# A nanobody against an AbiEi family antitoxin domain

An aspartate on the last helix of the target offered a negative charge beside a patch of leucines. The target was a type IV toxin-antitoxin system AbiEi family antitoxin domain-containing protein from Saprospirales. All structures and binding outcomes here were computed, and none was measured.

Target sequence: MKNLSNIAQLFERNSGIIGVKTLLENGVPYYHIKGLLADGVIVRLRRGVYKWAAKETDEMAEVARIVPKGVFCLLSAAFYFRLTTTVPGRHHLAIPDDRKVVLPDYPPIQLYFWNETPYSLGVATAELTGGSIKIYDLEKTVCDIIRHRNKIGFEVLKEILKNYLDRKDRNLNRLHFYAKQLNIFNKVDEFLNILL

Starting nanobody: QVKLEESGGGLVQAGGSLRLSCAASERTDNYLGWAWFRQAPGAEREFVAVIRWYSGSTYYADSVKGRFTISRDNAKVTVYLQMNNLKREDTAVYFCAVPYGGSNLRSPDGKHYWGQGTQVTVSS

The two are predicted to dock like this:
């Protein structure tokens, strides 16, 4: 049985968040995990994923550990890039369409099950307090917003497109490349023409 | 900042043709489109034509539709305005423009990079 200091170091080496398999492999059995939970030393993020309670972490980094194949998308990515001031009511993540994840009651998460091309195209990494996340890059986010426009609302869509076009770091070649790969080139051209 | 140079202006008889060119100092593929505007003496600058950079789609002011054609070369550095069946009302300084940001491509009040202009004069 490891003492509390050794367990704290184990969590720290894992950025404060550990799966149950790692805990078991390092000599922290189920009954010990149960005791740590009862004492408030750790909290459960989801079944089989635990966080050191005192560790300060960004909620997006916690969600990335809850959904290990998840890529932040749509309104979550748009808000991250400051394309909208609308705070998403749920974390939006894409996962491969052949995956299952048991979600906790909190935080609220919306999953999108995407085929290989929409899922794999334009994935980037961001570093946050508590670990790195996968997130679609700026241009892929705009393309995905257009693909899902019927769920976004016209005013938010218009805000996102205008804010994207005003950015100095925009890459219109990349935008149109993604649009072709996603078979939405004409849709992207149409929306840029109508809204501007 | 892109630099735009217009050429091809001049004096032409009514019914005649001119071809305007606009060369850019750098590639314009980081802009949504490439436009021509014109300004007659004592008038406000008005939209003439636009070509969307990525799709190649075009749009024209009603006053020039069917007579003017906007195009670009394969090198994507130069835009042309072919002006046919010119009328006295077409007399103006013609400006090449590249709208930036989320500016309206067809409004002269939007944020654009402008060329210096080239004079087109249509005689009776």
């Amino acid at each position: 049985m490891k003492n509390l200091s050794n367990i704290a170091q184990l969590f720290e080496r894992n950025s404060g968040i550990i799966g149950v398999k790692t805990l078991l492999e390092n000599g922290v059995p189920y009954y010990h995990i149960k005791g740590l939970l009862a004492d408030g030393v750790i909290v459960r993020l989801r079944r089989g994923v635990y966080k050191w309670a005192a560790k300060e972490t960004d909620e997006m980094a916690e969600v990335a550990r809850i959904v290990p194949k998840g890529v932040f998308c749509l309104l979550s990515a748009a808000f991250y890039f400051r394309l909208t001031t609308t705070v998403p009511g749920r974390h939006h993540l894409a996962i491969p369409d052949d995956r299952k994840v048991v979600l906790p009651d909190y935080p609220p998460i919306q999953l999108y099950f995407w085929n290989e091309t929409p899922y794999s195209l334009g994935v980037a990494t961001a570093e946050l307090t508590g670990g790195s996340i996968k997130i679609y890059d700026l241009e892929k986010t705009v393309c995905d917003i257009i693909r899902h426009r019927n769920k976004i609302g016209f005013e938010v869509l218009k805000e996102i497109l205008k804010n994207y076009l005003d950015r100095k770091d925009r890459n219109l070649n990349r935008l149109h490349f993604y649009a072709k790969q996603l078979n939405i080139f004409n849709k992207v051209d149409e929306f840029l023409n109508i809204l501007l | 900042q892109v630099k735009l140079e217009e050429s091809g202006g001049g004096l032409v008889q009514a019914g005649g043709s001119l071809r305007l060119s606009c060369a850019a100092s750098e590639r314009t593929d980081n802009y949504l489109g490439w436009a021509w505007f014109r300004q007659a003496p004592g008038a406000e600058r008005e939209f003439v034509a636009v070509i969307r950079w990525y799709s190649g789609s075009t749009y024209y002011a009603d006053s020039v539709k069917g007579r003017f054609t906007i195009s670009r070369d394969n090198a994507k550095v130069t835009v042309y305005l072919q002006m046919n069946n010119l009328k006295r009302e077409d007399t103006a300084v013609y400006f090449c423009a590249v709208p930036y940001g989320g500016s309206n491509l067809r409004s002269p009040d939007g944020k654009h990079y402008w060329g210096q202009g080239t004079q087109v004069t249509v005689s009776s």

Numbering runs sequentially along each chain, so residues numbered 162 and above belong to the target and all lower numbers here to the binder. Each variant was built on, and compared with, the incumbent, the best design so far.

## The starting CDR contacts

Our model suggested that methionine in place of Asn30, asparagine in place of Tyr54 and lysine in place of Ser55 greatly hindered target recognition. Asn30 had hydrogen-bonded through its backbone to Arg170, and Ser55 to Asp189. Tyr54 had lain against Leu172, Asn173, His176 and Phe185, a surface that a small amide would probably cover poorly. No reliable pose emerged.

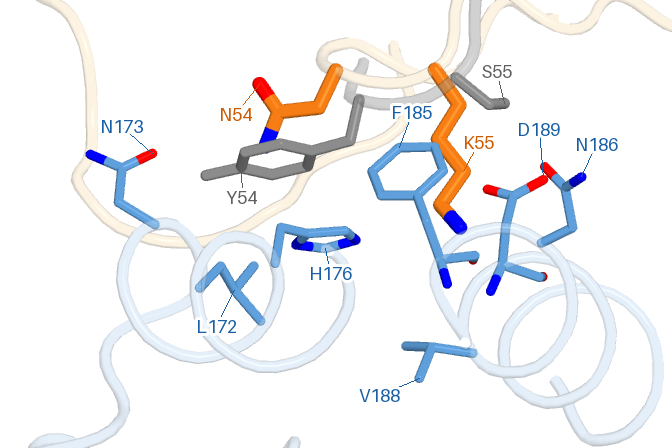
Asparagine in place of Tyr54 and lysine in place of Ser55, overlaid on the earlier pose near His176, Phe185 and Asp189, with old side chains gray, new ones orange and target residues blue. These views use one predicted model apiece and draw its polar contacts as dashes; only those that persist from model to model count as bonds in the text.

With aspartate in place of Asn30 and asparagine in place of Ser103, predicted binding was far weaker. Ser103 had only grazed Leu196. Aspartate might have been expected to suit nearby Arg170, but the model could not place this variant confidently.

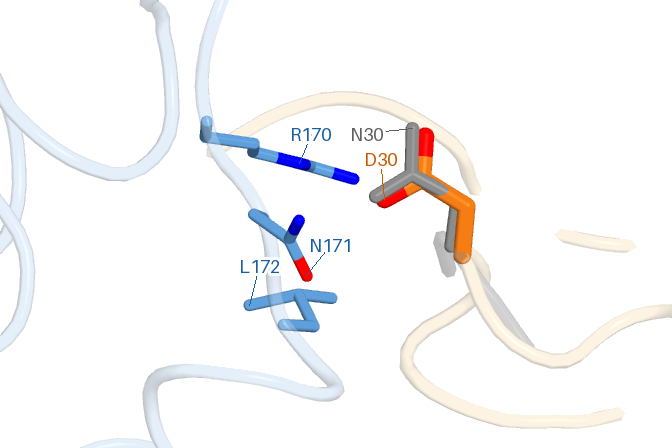
Aspartate in place of Asn30, near Arg170, Asn171 and Leu172.

Valine in place of Asn30 with tryptophan in place of Leu32 seemed to hurt predicted binding badly. Leu32 had nestled against Leu165 and Leu172, where a bulky indole may not have fitted, although the uncertain pose left this unresolved.

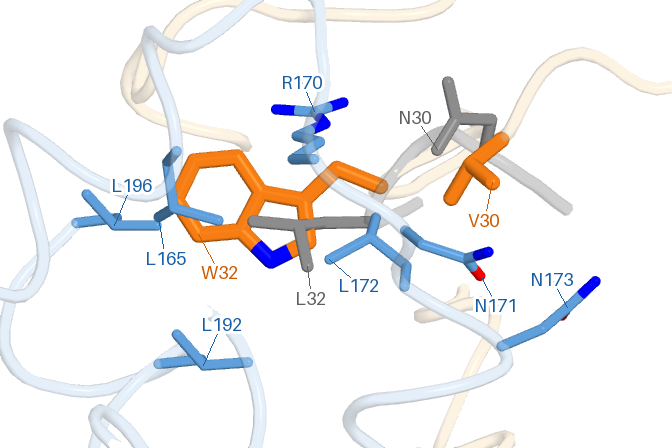
Valine in place of Asn30 and tryptophan in place of Leu32, overlaid on the earlier pose near Leu165, Arg170 and Leu172.

Asparagine in place of Asp29 with leucine in place of Asn30 appeared to impair modelled binding severely. Asp29 had barely reached Leu172 and Asn173. No dependable pose formed, perhaps because leucine could not hydrogen-bond as the Asn30 side chain could.

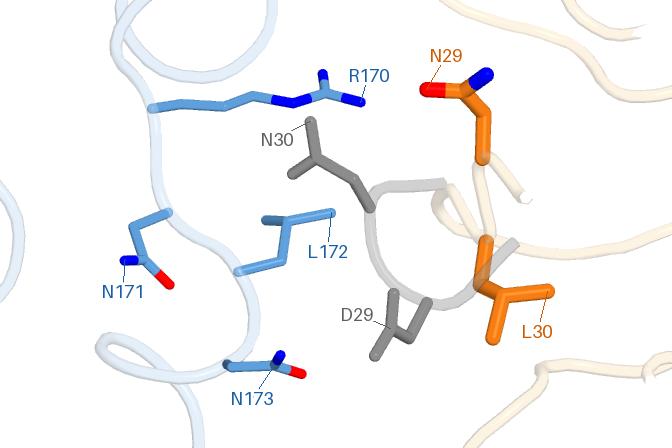
Asparagine in place of Asp29 and leucine in place of Asn30, overlaid on the earlier pose beside Arg170 through Asn173.

The model suggested that phenylalanine in place of Tyr54 with alanine in place of Ser103 strongly hindered recognition. Each mutation removed a hydroxyl, and Tyr54 had hydrogen-bonded to Asn173. Without a credible pose, neither could be singled out.

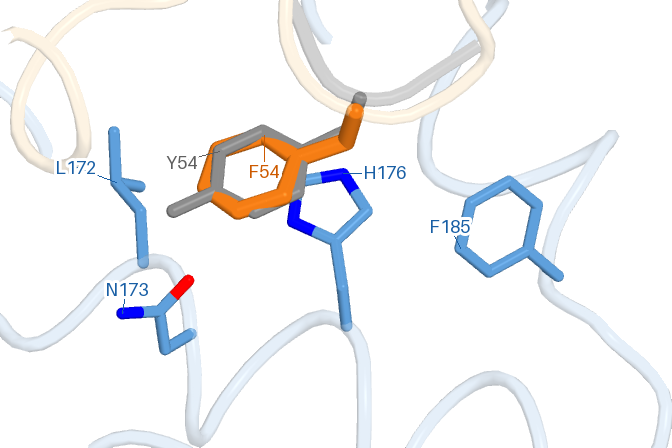
Phenylalanine in place of Tyr54, near Leu172, Asn173, His176 and Phe185.

## Asp189 and the Arg170 loop

With arginine in place of both Ser57 and Tyr59, predicted binding was stronger. Ser57 had hardly touched Asp189, whereas the long, positive Arg57 formed a salt bridge with it and rested against Asn193, a plausible source of the gain. Position 59 made no steady contact before or after. Asn30 gained a hydrogen bond to the Arg170 backbone, while Leu32 lost Leu165 and Arg52 lost its hydrogen bond to Asn193. This variant became the incumbent.

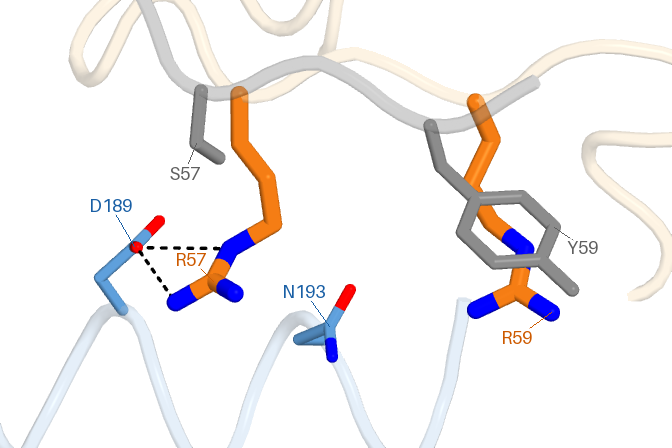
Arginine in place of Ser57 and Tyr59, with Asp189 and Asn193.

Serine in place of Leu32 with leucine in place of Arg52 seemed very damaging to predicted binding. In the incumbent, Leu32 touched Arg170, Leu172 and Leu196, while Arg52 formed a salt bridge with Asp189. Losing both hydrophobic bulk and a complementary charge may explain why no convincing pose remained.

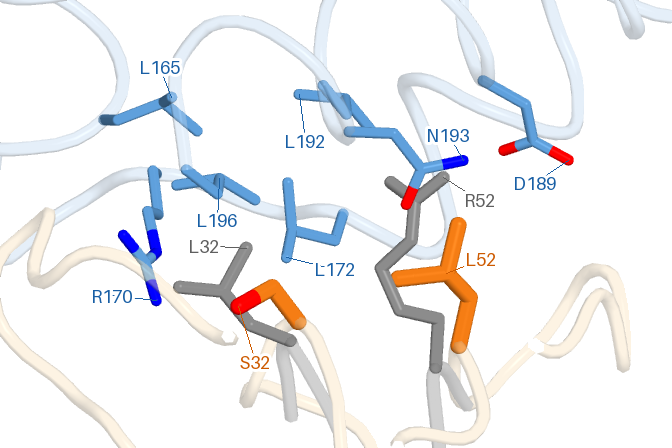
Serine in place of Leu32 and leucine in place of Arg52, near Leu172, Asp189 and Leu196.

Aspartate in place of Asn30 with arginine in place of Leu105 appeared to impair computed binding greatly. Asn30 had bonded to the backbones of Arg170 and Leu172, and Leu105 had leaned on Leu196. Aspartate lacks the amide's hydrogen-bond donor, and arginine brought charge to a greasy contact, so either could have unsettled the pose, which was now unreliable.

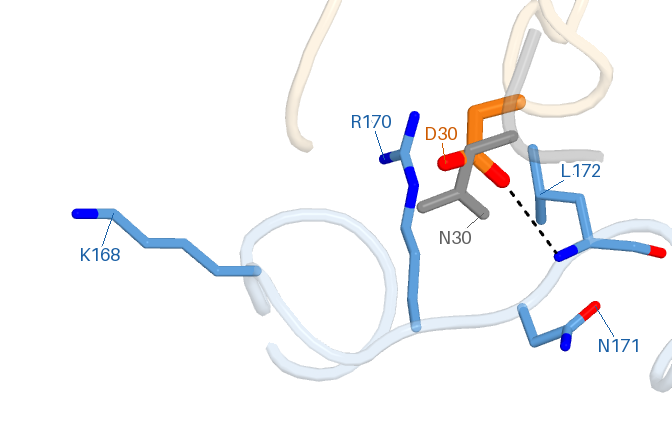
Aspartate in place of Asn30, beside Lys168, Arg170 and Leu172.

Our model suggested that leucine in place of both Asp29 and Asn30, with isoleucine in place of Leu105, sharply hindered recognition. Asp29 had shared a backbone hydrogen bond with Asn173. No trustworthy pose was found, again consistent with a need for the Asn30 amide, though this was never tested alone.

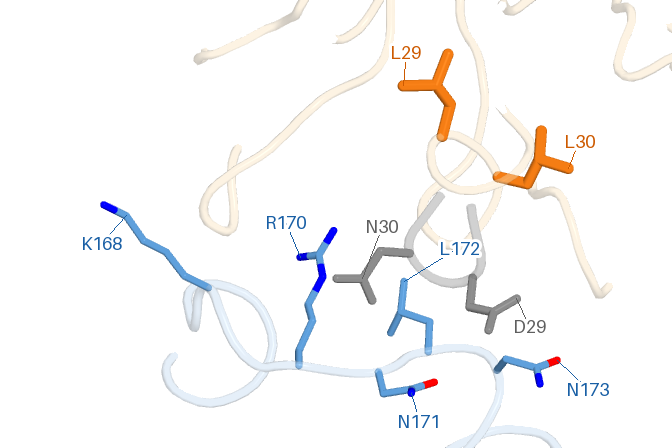
Leucine in place of Asp29 and Asn30, overlaid on the earlier pose near Arg170, Leu172 and Asn173.

## CDR2 against the helices

With lysine in place of Arg52, phenylalanine in place of Tyr54 and threonine in place of Ser55, predicted binding was weaker. Lys52 kept the Asp189 salt bridge but left Leu192 for Leu196. Phe54 kept its packing but lost the hydrogen bond to the Asn173 backbone. Thr55 still bonded to Asp189 and reached Phe185, while Arg57 slipped off Asn193. These small losses may have added up.

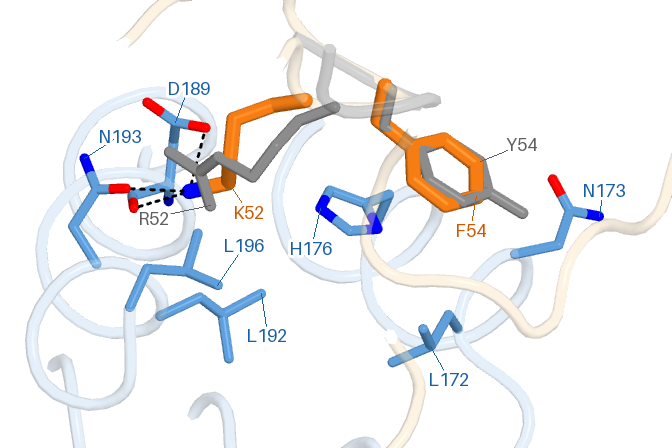
Lysine in place of Arg52 and phenylalanine in place of Tyr54, near Asn173, Asp189 and Leu192.

Phenylalanine in place of Tyr54, serine in place of Arg57 and asparagine in place of His112 seemed to hurt predicted binding severely. The hydroxyl near Asn173 and the Arg57 charge near Asp189 were gone, and the pose was uncertain. His112 had made no steady contact.

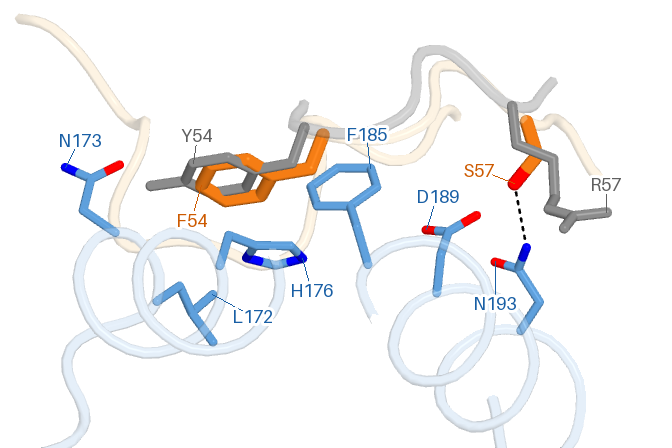
Phenylalanine in place of Tyr54 and serine in place of Arg57, near Asn173, Asp189 and Asn193.

Serine in place of Arg52, histidine in place of Tyr54 and phenylalanine in place of Ser55 appeared to impair modelled binding greatly. Asp189 was deprived of both the Arg52 charge and the Ser55 hydroxyl, and a more polar ring stood where tyrosine had met Leu172. Any of these might explain the lack of a confident pose.

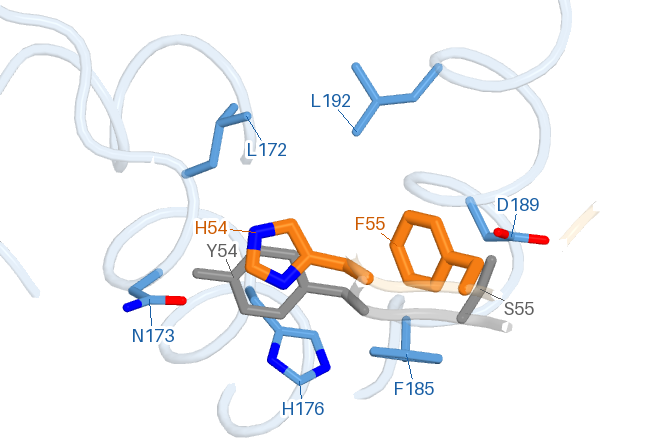
Histidine in place of Tyr54 and phenylalanine in place of Ser55, near His176, Phe185 and Asp189.

The model suggested that phenylalanine in place of Tyr54 with serine in place of Arg57 hindered recognition. Phe54 held its packing without the hydrogen bond, while Ser57 barely reached Asp189, supporting a role for the Arg57 salt bridge. The same pair had fared worse with asparagine in place of His112, a difference the contacts did not explain.

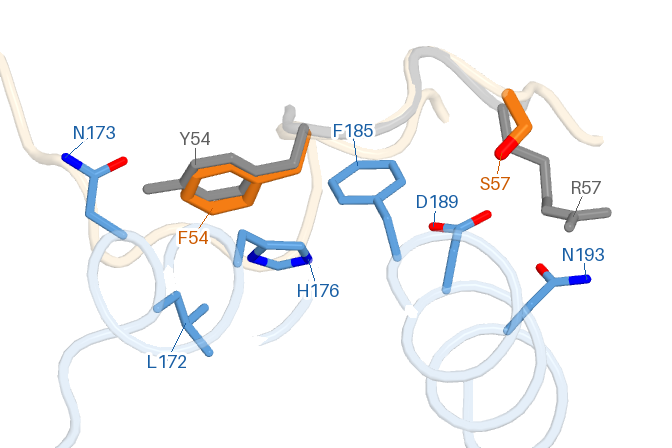
Phenylalanine in place of Tyr54 and serine in place of Arg57, with His176, Phe185 and Asp189.

## The hydrophobic surface and its rim

With alanine in place of Gly33, phenylalanine in place of Tyr54 and alanine in place of Gly102, predicted binding was stronger. Ala102 kept the backbone hydrogen bond to Asp166 and added packing against Lys162 and Leu165. Phe54 reached Phe185 and Leu32 regained Leu165, though Tyr100 lost a backbone bond to Arg170. Ala33, like the glycine, made no steady contact. The extra packing may have helped, and the tyrosine hydroxyl was evidently dispensable here. All three mutations entered the incumbent.

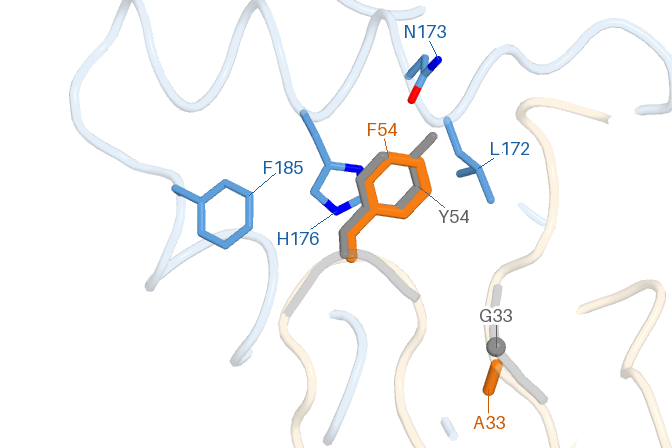
Alanine in place of Gly33 and phenylalanine in place of Tyr54, with Leu172, His176 and Phe185.

Tyrosine in place of Arg52 with tryptophan in place of Phe54 seemed to hurt predicted binding badly. Trp54 left Leu172 and Asn173 and spread toward Leu175, Ala179, Val188 and Leu192. Tyr52 merely brushed Asn193, forfeiting the Asp189 salt bridge, and Ser55, Arg57 and Leu105 lost packing. The larger ring's new contacts apparently did not compensate.

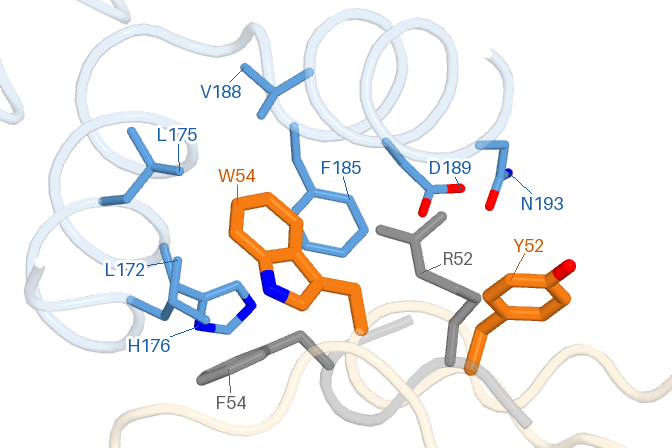
Tyrosine in place of Arg52 and tryptophan in place of Phe54, near Leu175, Phe185 and Asp189.

Glycine in place of Ser55 with phenylalanine in place of Tyr100 appeared to impair computed binding greatly. Tyr100 had only skimmed Leu165 and Arg170, whereas Phe100 met Lys168 and bonded through its backbone to Arg170. However, Gly55 lost the hydrogen bond to Asp189, and Leu32, Phe54 and Ala102 each lost some packing, which probably outweighed the gains.

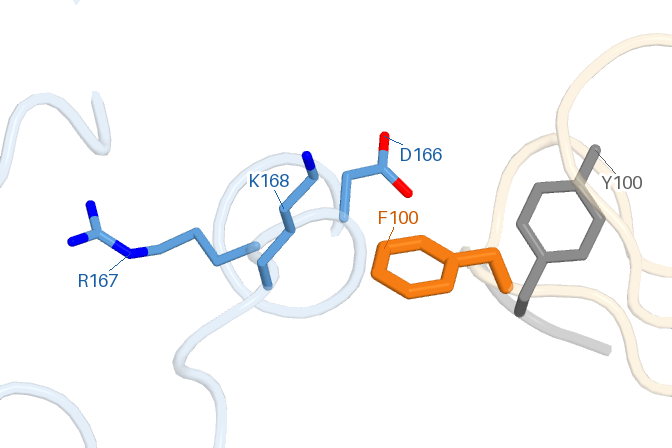
Phenylalanine in place of Tyr100, near Asp166, Arg167 and Lys168.

Our model suggested that serine in place of both Trp53 and Pro99 enhanced recognition. Trp53 had made no steady contact and Pro99 had just grazed Arg170, and neither serine engaged the target. Arg59 gained a hydrogen bond to Asn193 and Tyr100 recovered its backbone bond to Arg170, while Leu32 lost Leu165. The benefit was presumably indirect, through loop shape. This variant became the incumbent.

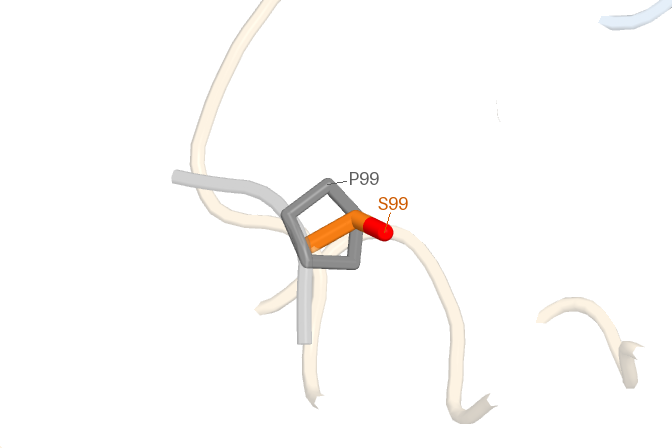
Serine in place of Pro99, with no target residue close enough to be drawn.

With phenylalanine in place of Tyr31 and asparagine in place of Leu32, predicted binding was far weaker. Position 31 stayed marginal. Asn32 hydrogen-bonded to Arg170 and still touched Leu196, but both it and Phe54 lost Leu172, and Arg52 left Asp189 and Leu192 for Asn193. A polar side chain probably suited this leucine patch poorly.

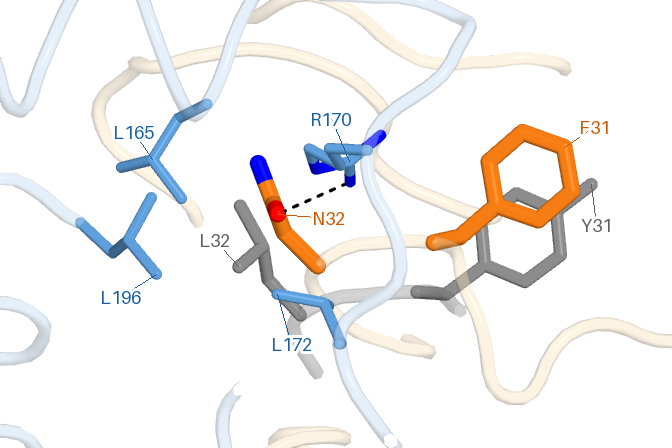
Phenylalanine in place of Tyr31 and asparagine in place of Leu32, near Arg170, Leu172 and Leu196.

## The resulting interface

The best design carried Ala33, Ser53, Phe54, Arg57, Arg59, Ser99 and Ala102. It had a confidently modelled interface and was predicted to bind far better than the starting nanobody.

Final sequence: QVKLEESGGGLVQAGGSLRLSCAASERTDNYLAWAWFRQAPGAEREFVAVIRSFSGRTRYADSVKGRFTISRDNAKVTVYLQMNNLKREDTAVYFCAVSYGASNLRSPDGKHYWGQGTQVTVSS

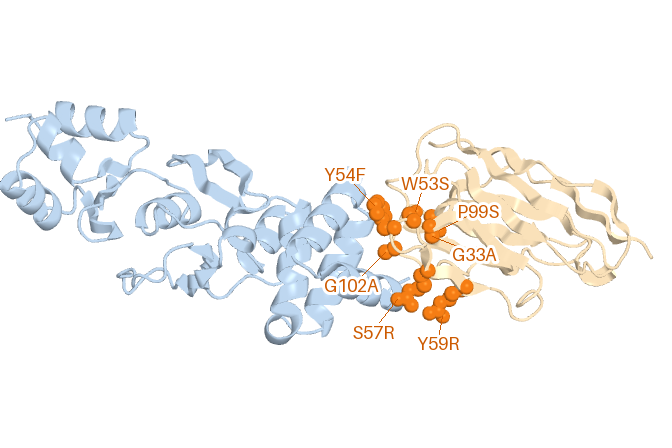
The final complex, with the target pale blue, the binder pale orange and side chains that differ from the start as orange spheres.

The predictions favored surrounding the target's Asp189 with positive charge from Arg52 and Arg57 and a small hydroxyl from Ser55, with Arg59 bonding to Asn193. Hydrophobic cover came from Phe54 against Leu172 and His176, Leu32 against Leu172 and Leu196, and Leu105 against Leu196. The Arg170 loop appeared to want the Asn30 amide. At the rim, a small Ala102 fitted against Lys162 and Leu165, and the binder's Lys111 paired with Asp166.

Because mutations always came in groups, the cautions remained inferences. The predictions disfavored replacing Asn30, removing the charge or hydroxyl facing Asp189, putting polar or very bulky residues at position 32, and departing from phenylalanine or tyrosine at position 54.